Researcher: The target is a DUF3764 domain-containing protein from Alphaproteobacteria: MIATFSFKISNSFDEWAAFYDNDISEKKDLLESLSIKPMFRASNVDAPDEVIICWETPNREIIEEFMAQNEANIAQSGHIIESTTLKFFQHS

The starting nanobody, numbered sequentially along its chain: QVQLVESGGGLVQAGGSLRLACIASGRTSSIFATAWFRQAPGKEREFVAAISRVAGFTYYGESVKGRFTISRDNAKNTVYLQMNRLKPEDTAVYFCAALTEFTWGIDLEERYDFWGQGTQVTVSS

The two are predicted to dock like this:
């Protein structure tokens, strides 16, 4: 299944993305052990402080639990926690 | 609806060990995380430890890190708190709590929807 996160950032997209890419790299083994596959990150062309990220996951519980345990890193990235919308999609 | 029952509290000498259990019933598959909080007389309730249901991520308060271990047995709907090297300042009523929706701040008591009645732990010097 696909998980999407839409949120606001307090910094630039380039700064946020550098933090995000490094965090994903550091957590590569953990993400693999949970069968989480990062797919893409992008900014909204009409609202540069809005970011979307997309991950593949076996289920919603794994994503939700991972996000909760990673809260401290997420808060340091420029990601504005209270702005987060998490949605789950099935492949057609 | 989730119901929680604590057990394993009691009197122990400083340096000793106790193991608390929290048995969940009802809609246990709806649990996101289970936590222990404690309250000493005249103090505010303090976060002790938590464990997530599916992935088993663990969280510890600074005052217990390295001495306490949280674990789960999902087949028995039970969460355990192993308390080692107990000190008089660990004396408190220990509460089990369950969180049934994803949220930030897993160590914040206001996030938890369901609570047990508490079990007394007394550590004598």
């Amino acid at each position: 299944m696909i998980a999407t996160f839409s949120f606001k950032i307090s910094n630039s997209f380039d700064e946020w993305a550098a933090f995000y890419d490094n965090d994903i790299s550091e957590k590569k083994d953990l993400l693999e052990s949970l069968s989480i596959k990062p797919m893409f990150r992008a900014s909204n062309v009409d609202a540069p402080d809005e970011v979307i990220i997309c991950w593949e996951t076996p289920n919603r519980e794994i994503i939700e639990e991972f996000m909760a345990q990673n809260e401290a890193n997420i808060a340091q990235s420029g990601h504005i926690i209270e702005s987060t919308t998490l949605k789950f999609f099935q492949h057609s | 609806q989730v119901q929680l029952v604590e057990s394993g509290g009691g009197l122990v000498q400083a340096g000793g060990s106790l193991r608390l259990a929290c048995i969940a019933s009802g809609r246990t598959s709806s649990i996101f995380a289970t936590a222990w909080f404690r309250q000493a007389p005249g103090k505010e309730r303090e976060f002790v430890a938590a464990i997530s249901r599916v992935a088993g991520f663990t969280y510890y308060g600074e005052s217990v890190k390295g001495r306490f271990t949280i674990s789960r047995d999902n087949a028995k709907n039970t969460v355990y708190l192993q308390m080692n090297r107990l000190k008089p300042e660990d004396t408190a009523v220990y509460f089990c709590a369950a969180l049934t929706e994803f949220t930030w701040g897993i160590d914040l008591e206001e996030r938890y929807d369901f609570w047990g009645q508490g079990t007394q732990v007394t550590v004598s010097s």

Modeller: All structures and binding outcomes here are computed from models of the complex, not measured.

Researcher: The first trial changes the binder's alanine 55 to leucine, in CDR2. What happens?

Modeller: It is expected to enhance affinity. Ala55 touches only the target's Glu65, with a hydrogen bond from its own backbone. Leucine keeps that and also reaches the target's Leu34 and Ile62, so the gain probably comes from covering a hydrophobic patch. The binder's Trp104 also picks up a hydrogen bond to the backbone of target Ile81. This design becomes the baseline.

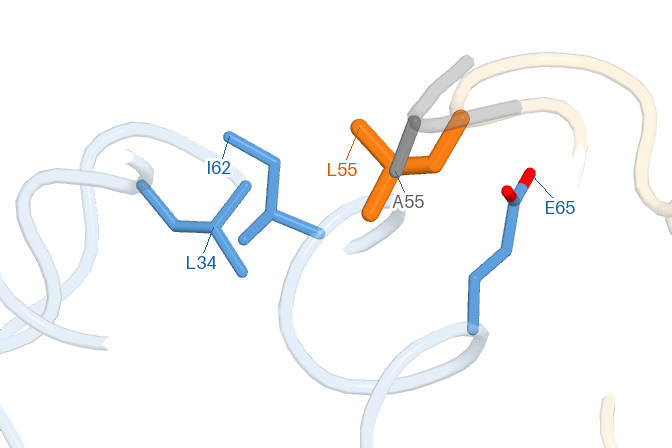
Alanine 55 to leucine, with the old side chain gray, the new one orange and target Leu34, Ile62 and Glu65 blue. The close-ups each come from a single predicted structure, whose polar contacts are dashed; some don't hold up in repeat predictions, and the text doesn't count them.

Researcher: What about valine 54 to leucine together with leucine 55 to glutamate?

Modeller: That pair is expected to reduce affinity sharply, and no reliable binding arrangement emerges. In the baseline, Val54 rests against the target's Glu61 and Glu65. Glu55 would put a negative charge beside Glu65 and the hydrophobic patch, which is a plausible cause, though Leu54 may contribute.

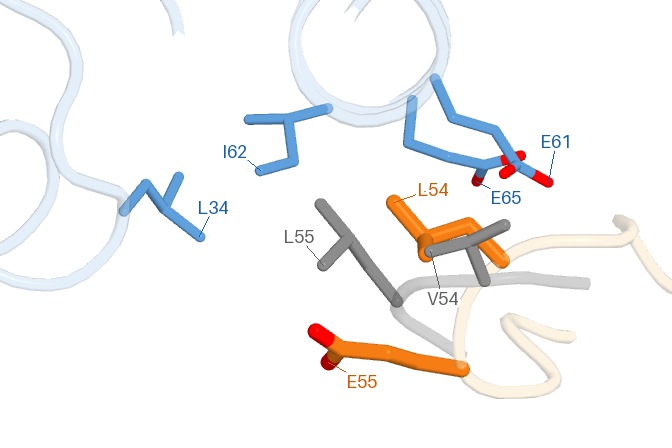
Valine 54 to leucine and leucine 55 to glutamate, near target Leu34, Glu61, Ile62 and Glu65.

Researcher: And serine 52 to threonine, also in CDR2, with leucine 55 back to alanine?

Modeller: Affinity is expected to fall a long way. Threonine preserves serine's hydrogen bond to the target's Glu65, but alanine gives up Leu34 and Ile62. The binder's Phe102 also loses target Leu86, while its Phe57 gains Phe66. The lost hydrophobic packing fits the first trial, although threonine's share is unknown.

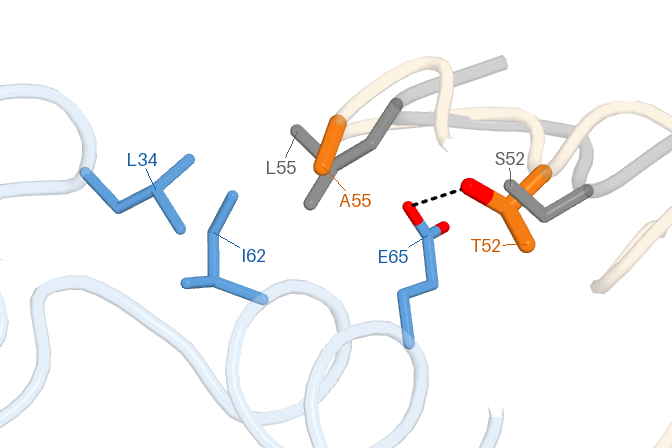
Serine 52 to threonine and leucine 55 to alanine, with target Leu34, Ile62 and Glu65.

Researcher: Suppose we change phenylalanine 32 to tyrosine in CDR1 and tyrosine 59 to histidine in CDR2.

Modeller: This is expected to reduce affinity greatly. Phe32 lies against the target's Glu64, Glu65 and Ala68. Tyrosine adds a hydrogen bond to the Glu64 backbone but leaves Ala68, as does the binder's Phe102. His59 bonds to the side chain of target Gln69, where Tyr59 bonds to its backbone. The new bonds may not repay the lost packing, but the two replacements can't be separated.

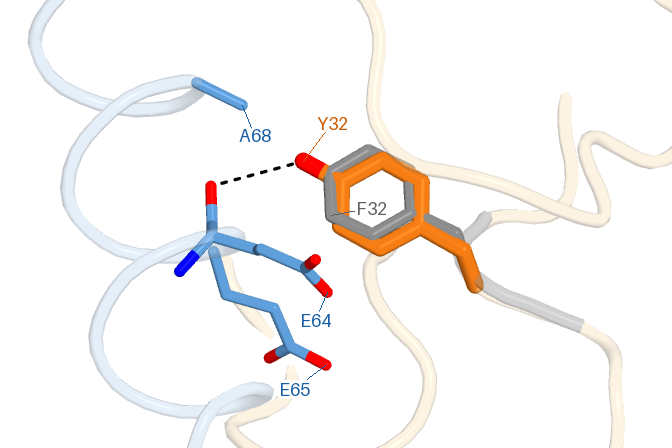
Phenylalanine 32 to tyrosine, beside target Glu64, Glu65 and Ala68.

Researcher: How does serine 52 to glutamate fare alongside glycine 56 to asparagine?

Modeller: The prediction is reduced affinity. Serine's hydrogen bond to the target's Glu65 gives way to two negative charges close together, which probably repel. Position 56 only grazes Glu65 with either residue. The binder's Trp104 also trades its bond to the target's Ile81 backbone for one to the Met67 backbone and gains contact with Ala68.

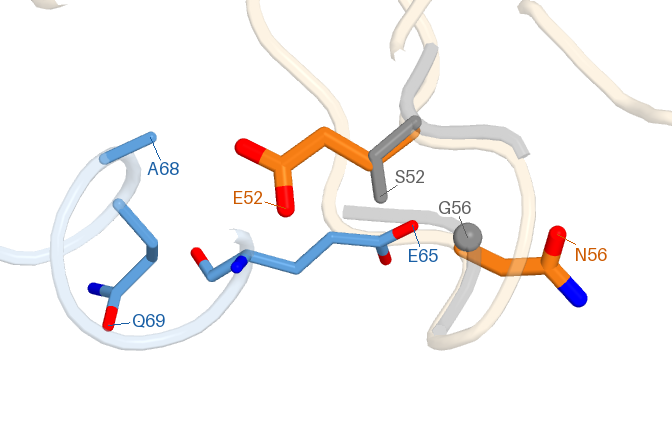
Serine 52 to glutamate and glycine 56 to asparagine, near target Glu65, Ala68 and Gln69.

Researcher: What if phenylalanine 32 to tyrosine is paired with serine 52 to aspartate?

Modeller: A large loss of affinity is expected, with no dependable placement of the binder. Both original residues touch the target's Glu65, and aspartate would bring a like charge to it. Tyr32 has appeared in another poor variant, though, so either could be responsible.

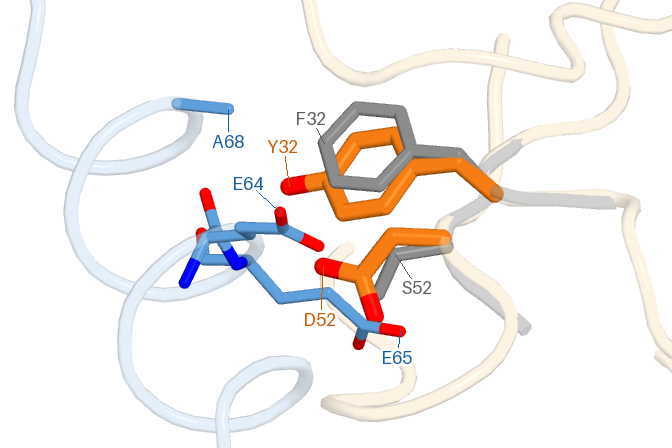
Phenylalanine 32 to tyrosine and serine 52 to aspartate, laid onto the baseline pose by target Glu64, Glu65 and Ala68.

Researcher: Take phenylalanine 57 to glycine on its own.

Modeller: That is expected to reduce affinity. This CDR2 ring lies against the target's Glu65 and Gln69, whereas glycine scarcely reaches Gln69. The ring probably helps by covering the nonpolar stretches of those side chains, and glycine may also loosen the loop.

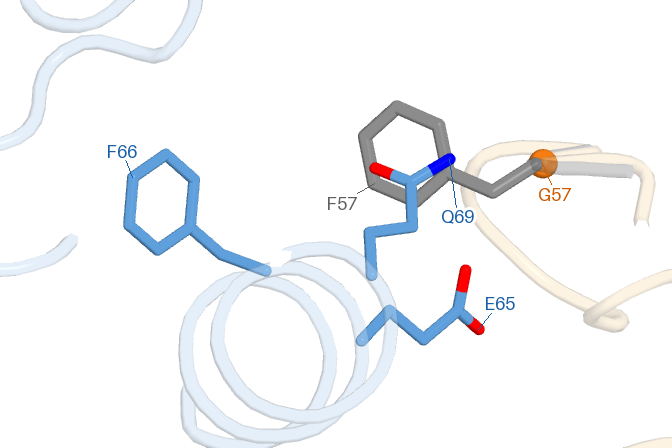
Phenylalanine 57 to glycine, with target Glu65, Phe66 and Gln69.

Researcher: In CDR3, what does tryptophan 104 to arginine do?

Modeller: It is expected to reduce affinity severely, and the model finds no convincing complex. Trp104 nestles among the target's Met67, Glu71, Ile74, Ile81 and Thr84 and bonds to the Ile81 backbone. Despite Glu71, that site is largely hydrophobic, so a flexible, charged side chain is probably a poor substitute for the ring.

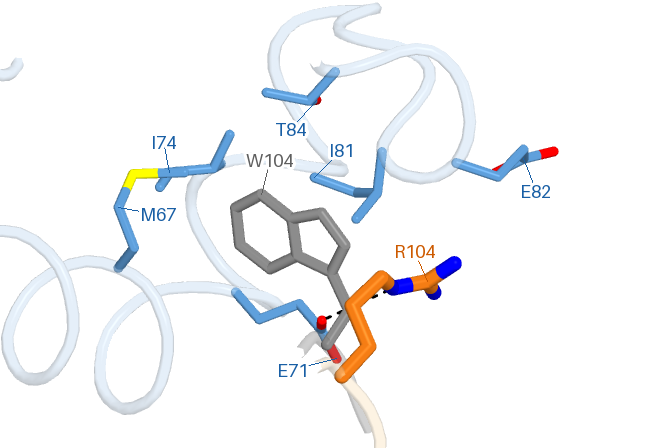
Tryptophan 104 to arginine, among target Met67, Glu71, Ile74, Ile81 and Thr84.

Researcher: And tryptophan 104 to valine?

Modeller: Here too the expected drop in affinity is large, without a trustworthy pose. Valine is hydrophobic but short, and probably cannot span the target's surface from Met67 to Ile81 as tryptophan does. Nonpolar character alone seems insufficient.

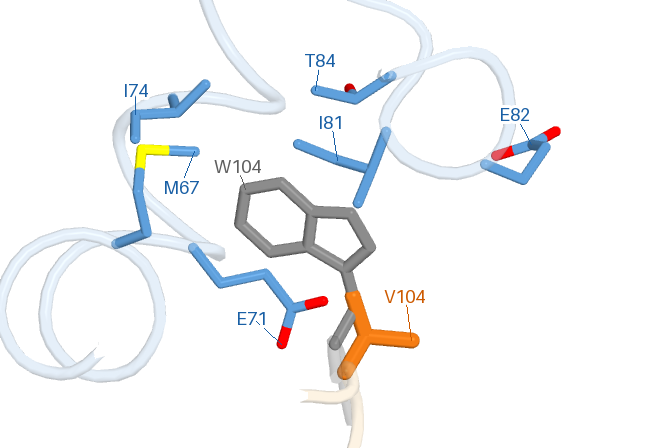
Tryptophan 104 to valine, among target Met67, Glu71, Ile74, Ile81 and Thr84.

Researcher: What comes of phenylalanine 32 to tyrosine with serine 52 to tyrosine?

Modeller: Together they are expected to reduce affinity heavily, leaving the binding arrangement unresolved. A bulky ring in place of the small serine could crowd the target's Glu65, which Phe32 also touches. Every variant with Tyr32 has done badly, but always with a second replacement, so its own effect stays uncertain.

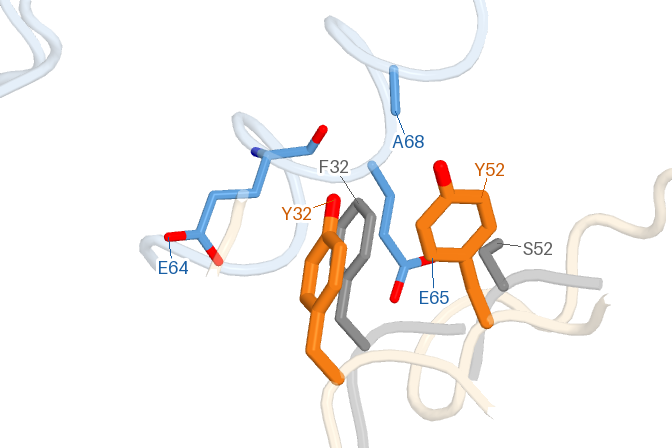
Phenylalanine 32 and serine 52 each changed to tyrosine, by target Glu64, Glu65 and Ala68.

Researcher: Consider phenylalanine 32 to threonine plus glycine 105 to lysine in CDR3.

Modeller: Affinity is expected to decline. Lys105 forms a salt bridge with the target's Glu71, in place of glycine's backbone hydrogen bond. But Thr32 only brushes Glu64 and Glu65 and misses Ala68. The binder's Tyr59 also stops packing against target Gln69 and moves its hydrogen bond from backbone to side chain. The lost packing may outweigh the salt bridge, whose value alone is unknown.

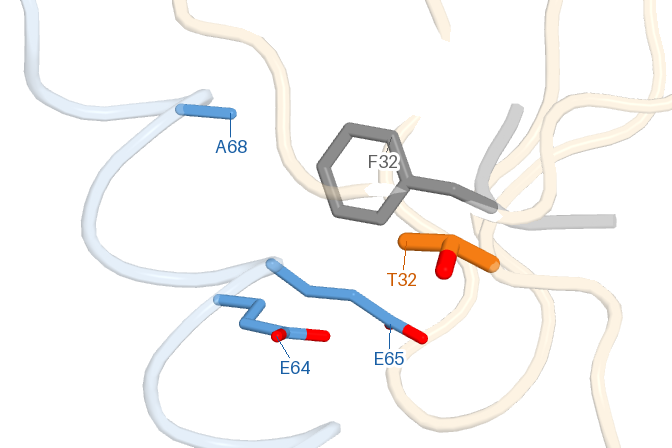
Phenylalanine 32 to threonine, beside target Glu64, Glu65 and Ala68.

Researcher: What does leucine 55 to glycine give?

Modeller: It is expected to reduce affinity markedly, and no credible pose remains. Glycine has no side chain to cover the target's Leu34 and Ile62. Since alanine does support a pose here, glycine's flexibility may also unsettle the backbone that bonds to Glu65.

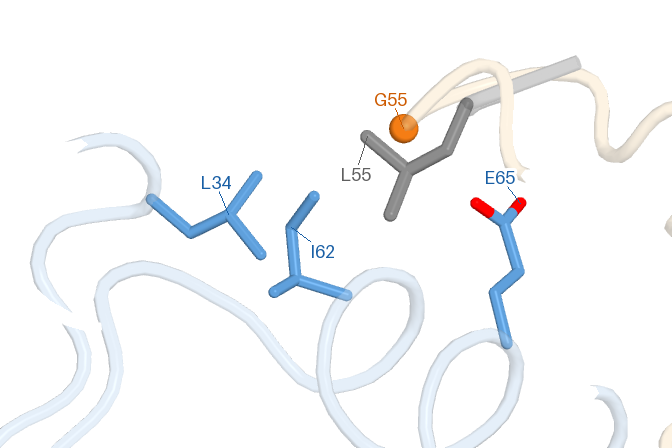
Leucine 55 to glycine, facing target Leu34, Ile62 and Glu65.

Researcher: How about phenylalanine 102 to tyrosine, in CDR3?

Modeller: A steep fall in affinity is expected, and the binder can't be placed with confidence. Phe102 fits among the target's Glu64, Met67, Ala68 and Leu86. Tyrosine adds only a hydroxyl, which suggests a snug, mostly nonpolar site without room or a partner for that group.

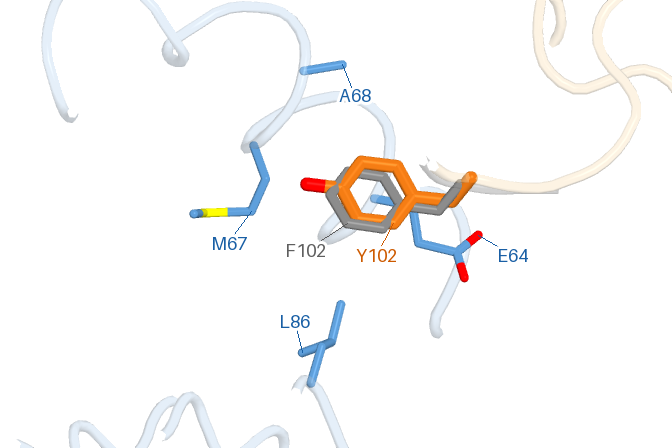
Phenylalanine 102 to tyrosine, among target Glu64, Met67, Ala68 and Leu86.

Researcher: And phenylalanine 57 to tyrosine combined with phenylalanine 102 to isoleucine?

Modeller: The combination is expected to reduce affinity substantially, again without a reliable complex. Branched isoleucine may not fill the space that the flat ring occupies by the target's Met67 and Leu86. Tyr57 would add a hydroxyl near Glu65 and Gln69, and I can't apportion the loss between them.

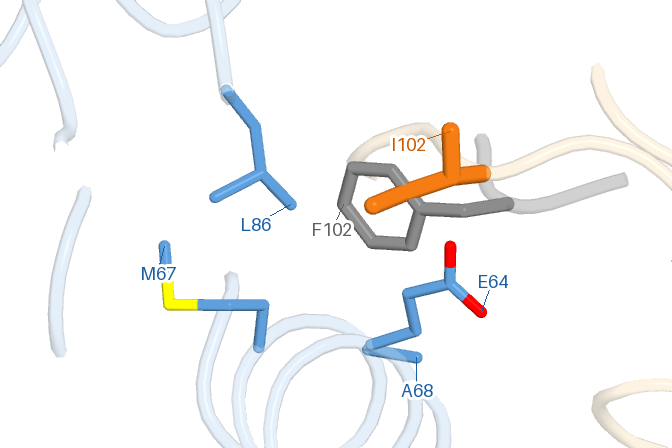
Phenylalanine 102 to isoleucine, among target Glu64, Met67, Ala68 and Leu86.

Researcher: What happens with leucine 55 to methionine and tyrosine 59 to asparagine?

Modeller: Lower affinity is expected. Met55 keeps the target's Ile62 and Glu65 but misses Leu34, which the binder's Phe57 now touches along with Phe66. Asn59 retains tyrosine's packing and hydrogen bond at target Gln69, while the binder's Trp104 loses Ile74. Leucine may fit its patch better, but these mixed shifts don't identify a cause.

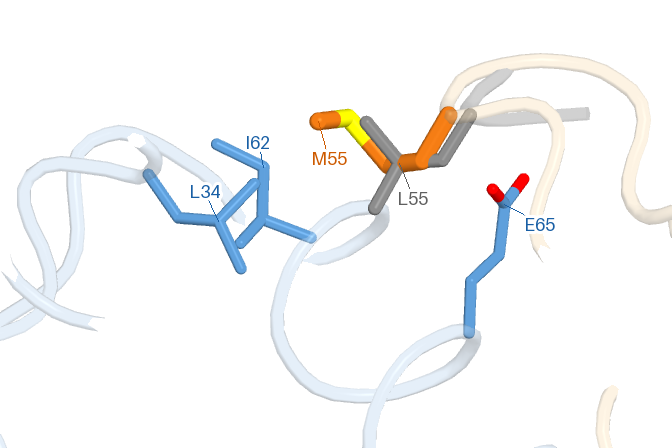
Leucine 55 to methionine, facing target Leu34, Ile62 and Glu65.

Researcher: Now serine 52 to asparagine together with tryptophan 104 to phenylalanine?

Modeller: This pair is expected to enhance affinity. Asn52 still touches the target's Glu65, though without serine's hydrogen bond. Phe104 keeps Glu71, Ile74, Ile81 and Thr84, exchanges Met67 for Ala68, and lacks the bond to the Ile81 backbone. Those hydrogen bonds thus appear dispensable in this combination. The smaller ring may seat better, but the contacts don't clearly explain the gain, and neither replacement can take sole credit. Both join Leu55 in the new baseline.

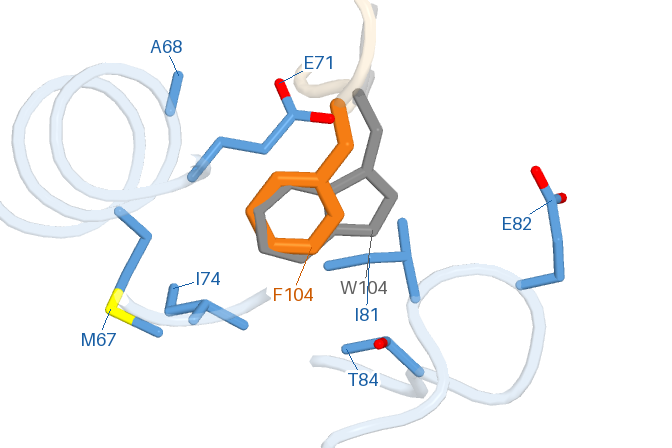
Tryptophan 104 to phenylalanine, among target Met67, Ala68, Glu71, Ile74, Ile81 and Thr84.

Researcher: From there, what about asparagine 52 to aspartate?

Modeller: It is expected to reduce affinity drastically, with no well-defined pose. The two residues are nearly the same size, so the likely cause is the negative charge beside the target's Glu65. That agrees with the earlier variants carrying an acid at this position, and here the replacement stands alone.

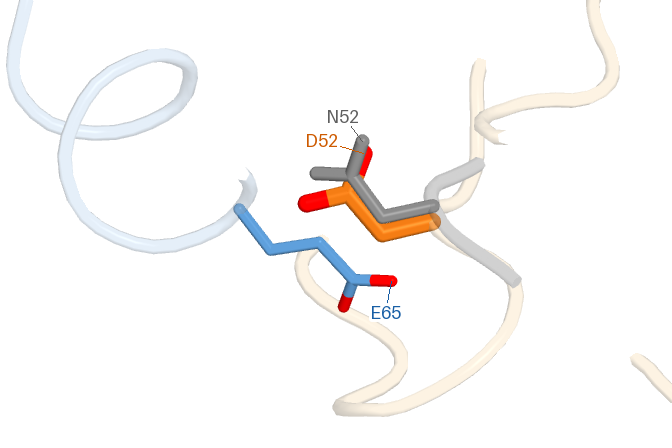
Asparagine 52 to aspartate, next to target Glu65.

Researcher: What of phenylalanine 102 to arginine with glycine 105 to tyrosine?

Modeller: Affinity is expected to drop sharply, and the model settles on no dependable arrangement. Arginine would bring charge to the ring's site by the target's Met67 and Leu86. Tyrosine would add bulk where Gly105 bonds through its backbone to target Glu71. Either could disrupt CDR3.

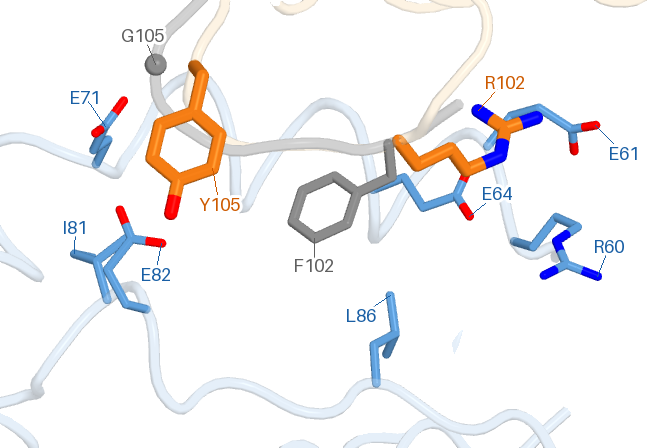
Phenylalanine 102 to arginine and glycine 105 to tyrosine, laid onto the baseline pose near target Glu64, Glu71 and Leu86.

Researcher: And phenylalanine 102 to leucine by itself?

Modeller: That is expected to reduce affinity greatly, also without a convincing pose. Leucine is hydrophobic but smaller and not flat, so it may not reproduce the packing against the target's Glu64, Met67, Ala68 and Leu86. Taken with the tyrosine result, this suggests a need for both phenylalanine's shape and its nonpolar edge.

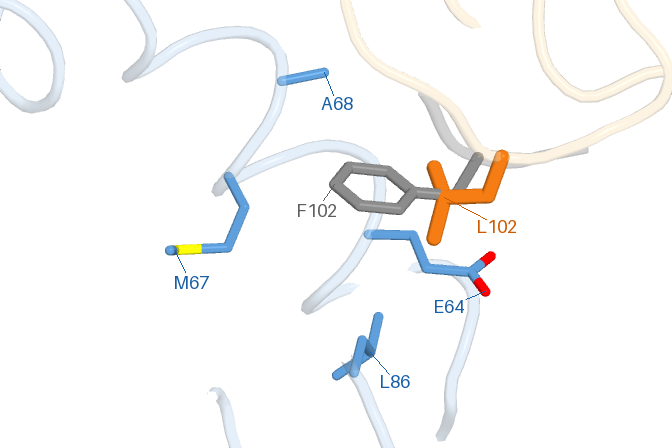
Phenylalanine 102 to leucine, laid onto the baseline pose among target Glu64, Met67, Ala68 and Leu86.

Researcher: Which design comes out best overall?

Modeller: The one carrying alanine 55 to leucine, serine 52 to asparagine and tryptophan 104 to phenylalanine. Its predicted affinity is far better than the starting design's, with moderate confidence in the modelled interface.

Its sequence is: QVQLVESGGGLVQAGGSLRLACIASGRTSSIFATAWFRQAPGKEREFVAAINRVLGFTYYGESVKGRFTISRDNAKNTVYLQMNRLKPEDTAVYFCAALTEFTFGIDLEERYDFWGQGTQVTVSS

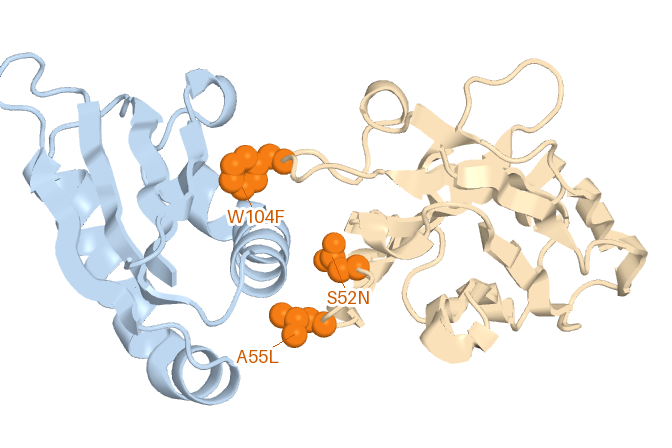
The whole final complex, with the target pale blue, the binder pale orange and side chains that differ from the start as orange spheres.

Researcher: So what does this target want from a binder?

Modeller: The predictions favor well-fitted hydrophobic side chains along the target's helical surface from Glu61 to Glu71 and the nonpolar residues beside it. In CDR3, they favor phenylalanine at 102, against the target's Met67, Ala68 and Leu86, and an aromatic ring at 104, against Ile74 and Ile81. In CDR2, leucine at 55 covers the target's Leu34 and Ile62, and the ring of Phe57 covers Glu65 and Gln69.

The backbones of binder residues 53 to 55 bond to target Glu65, and the neighboring position 52 appears to suit a compact, neutral, polar residue such as asparagine or serine. The binder's Phe32, Val54, Tyr59 and Gly105 are reasonable to keep, though they were changed only in pairs.

The predictions argue against negative charge near the target's Glu65, glycine at binder positions 55 or 57, arginine or valine at 104, and even conservative replacements at 102. A new hydrogen bond or salt bridge does not appear to rescue a design that loses its packing.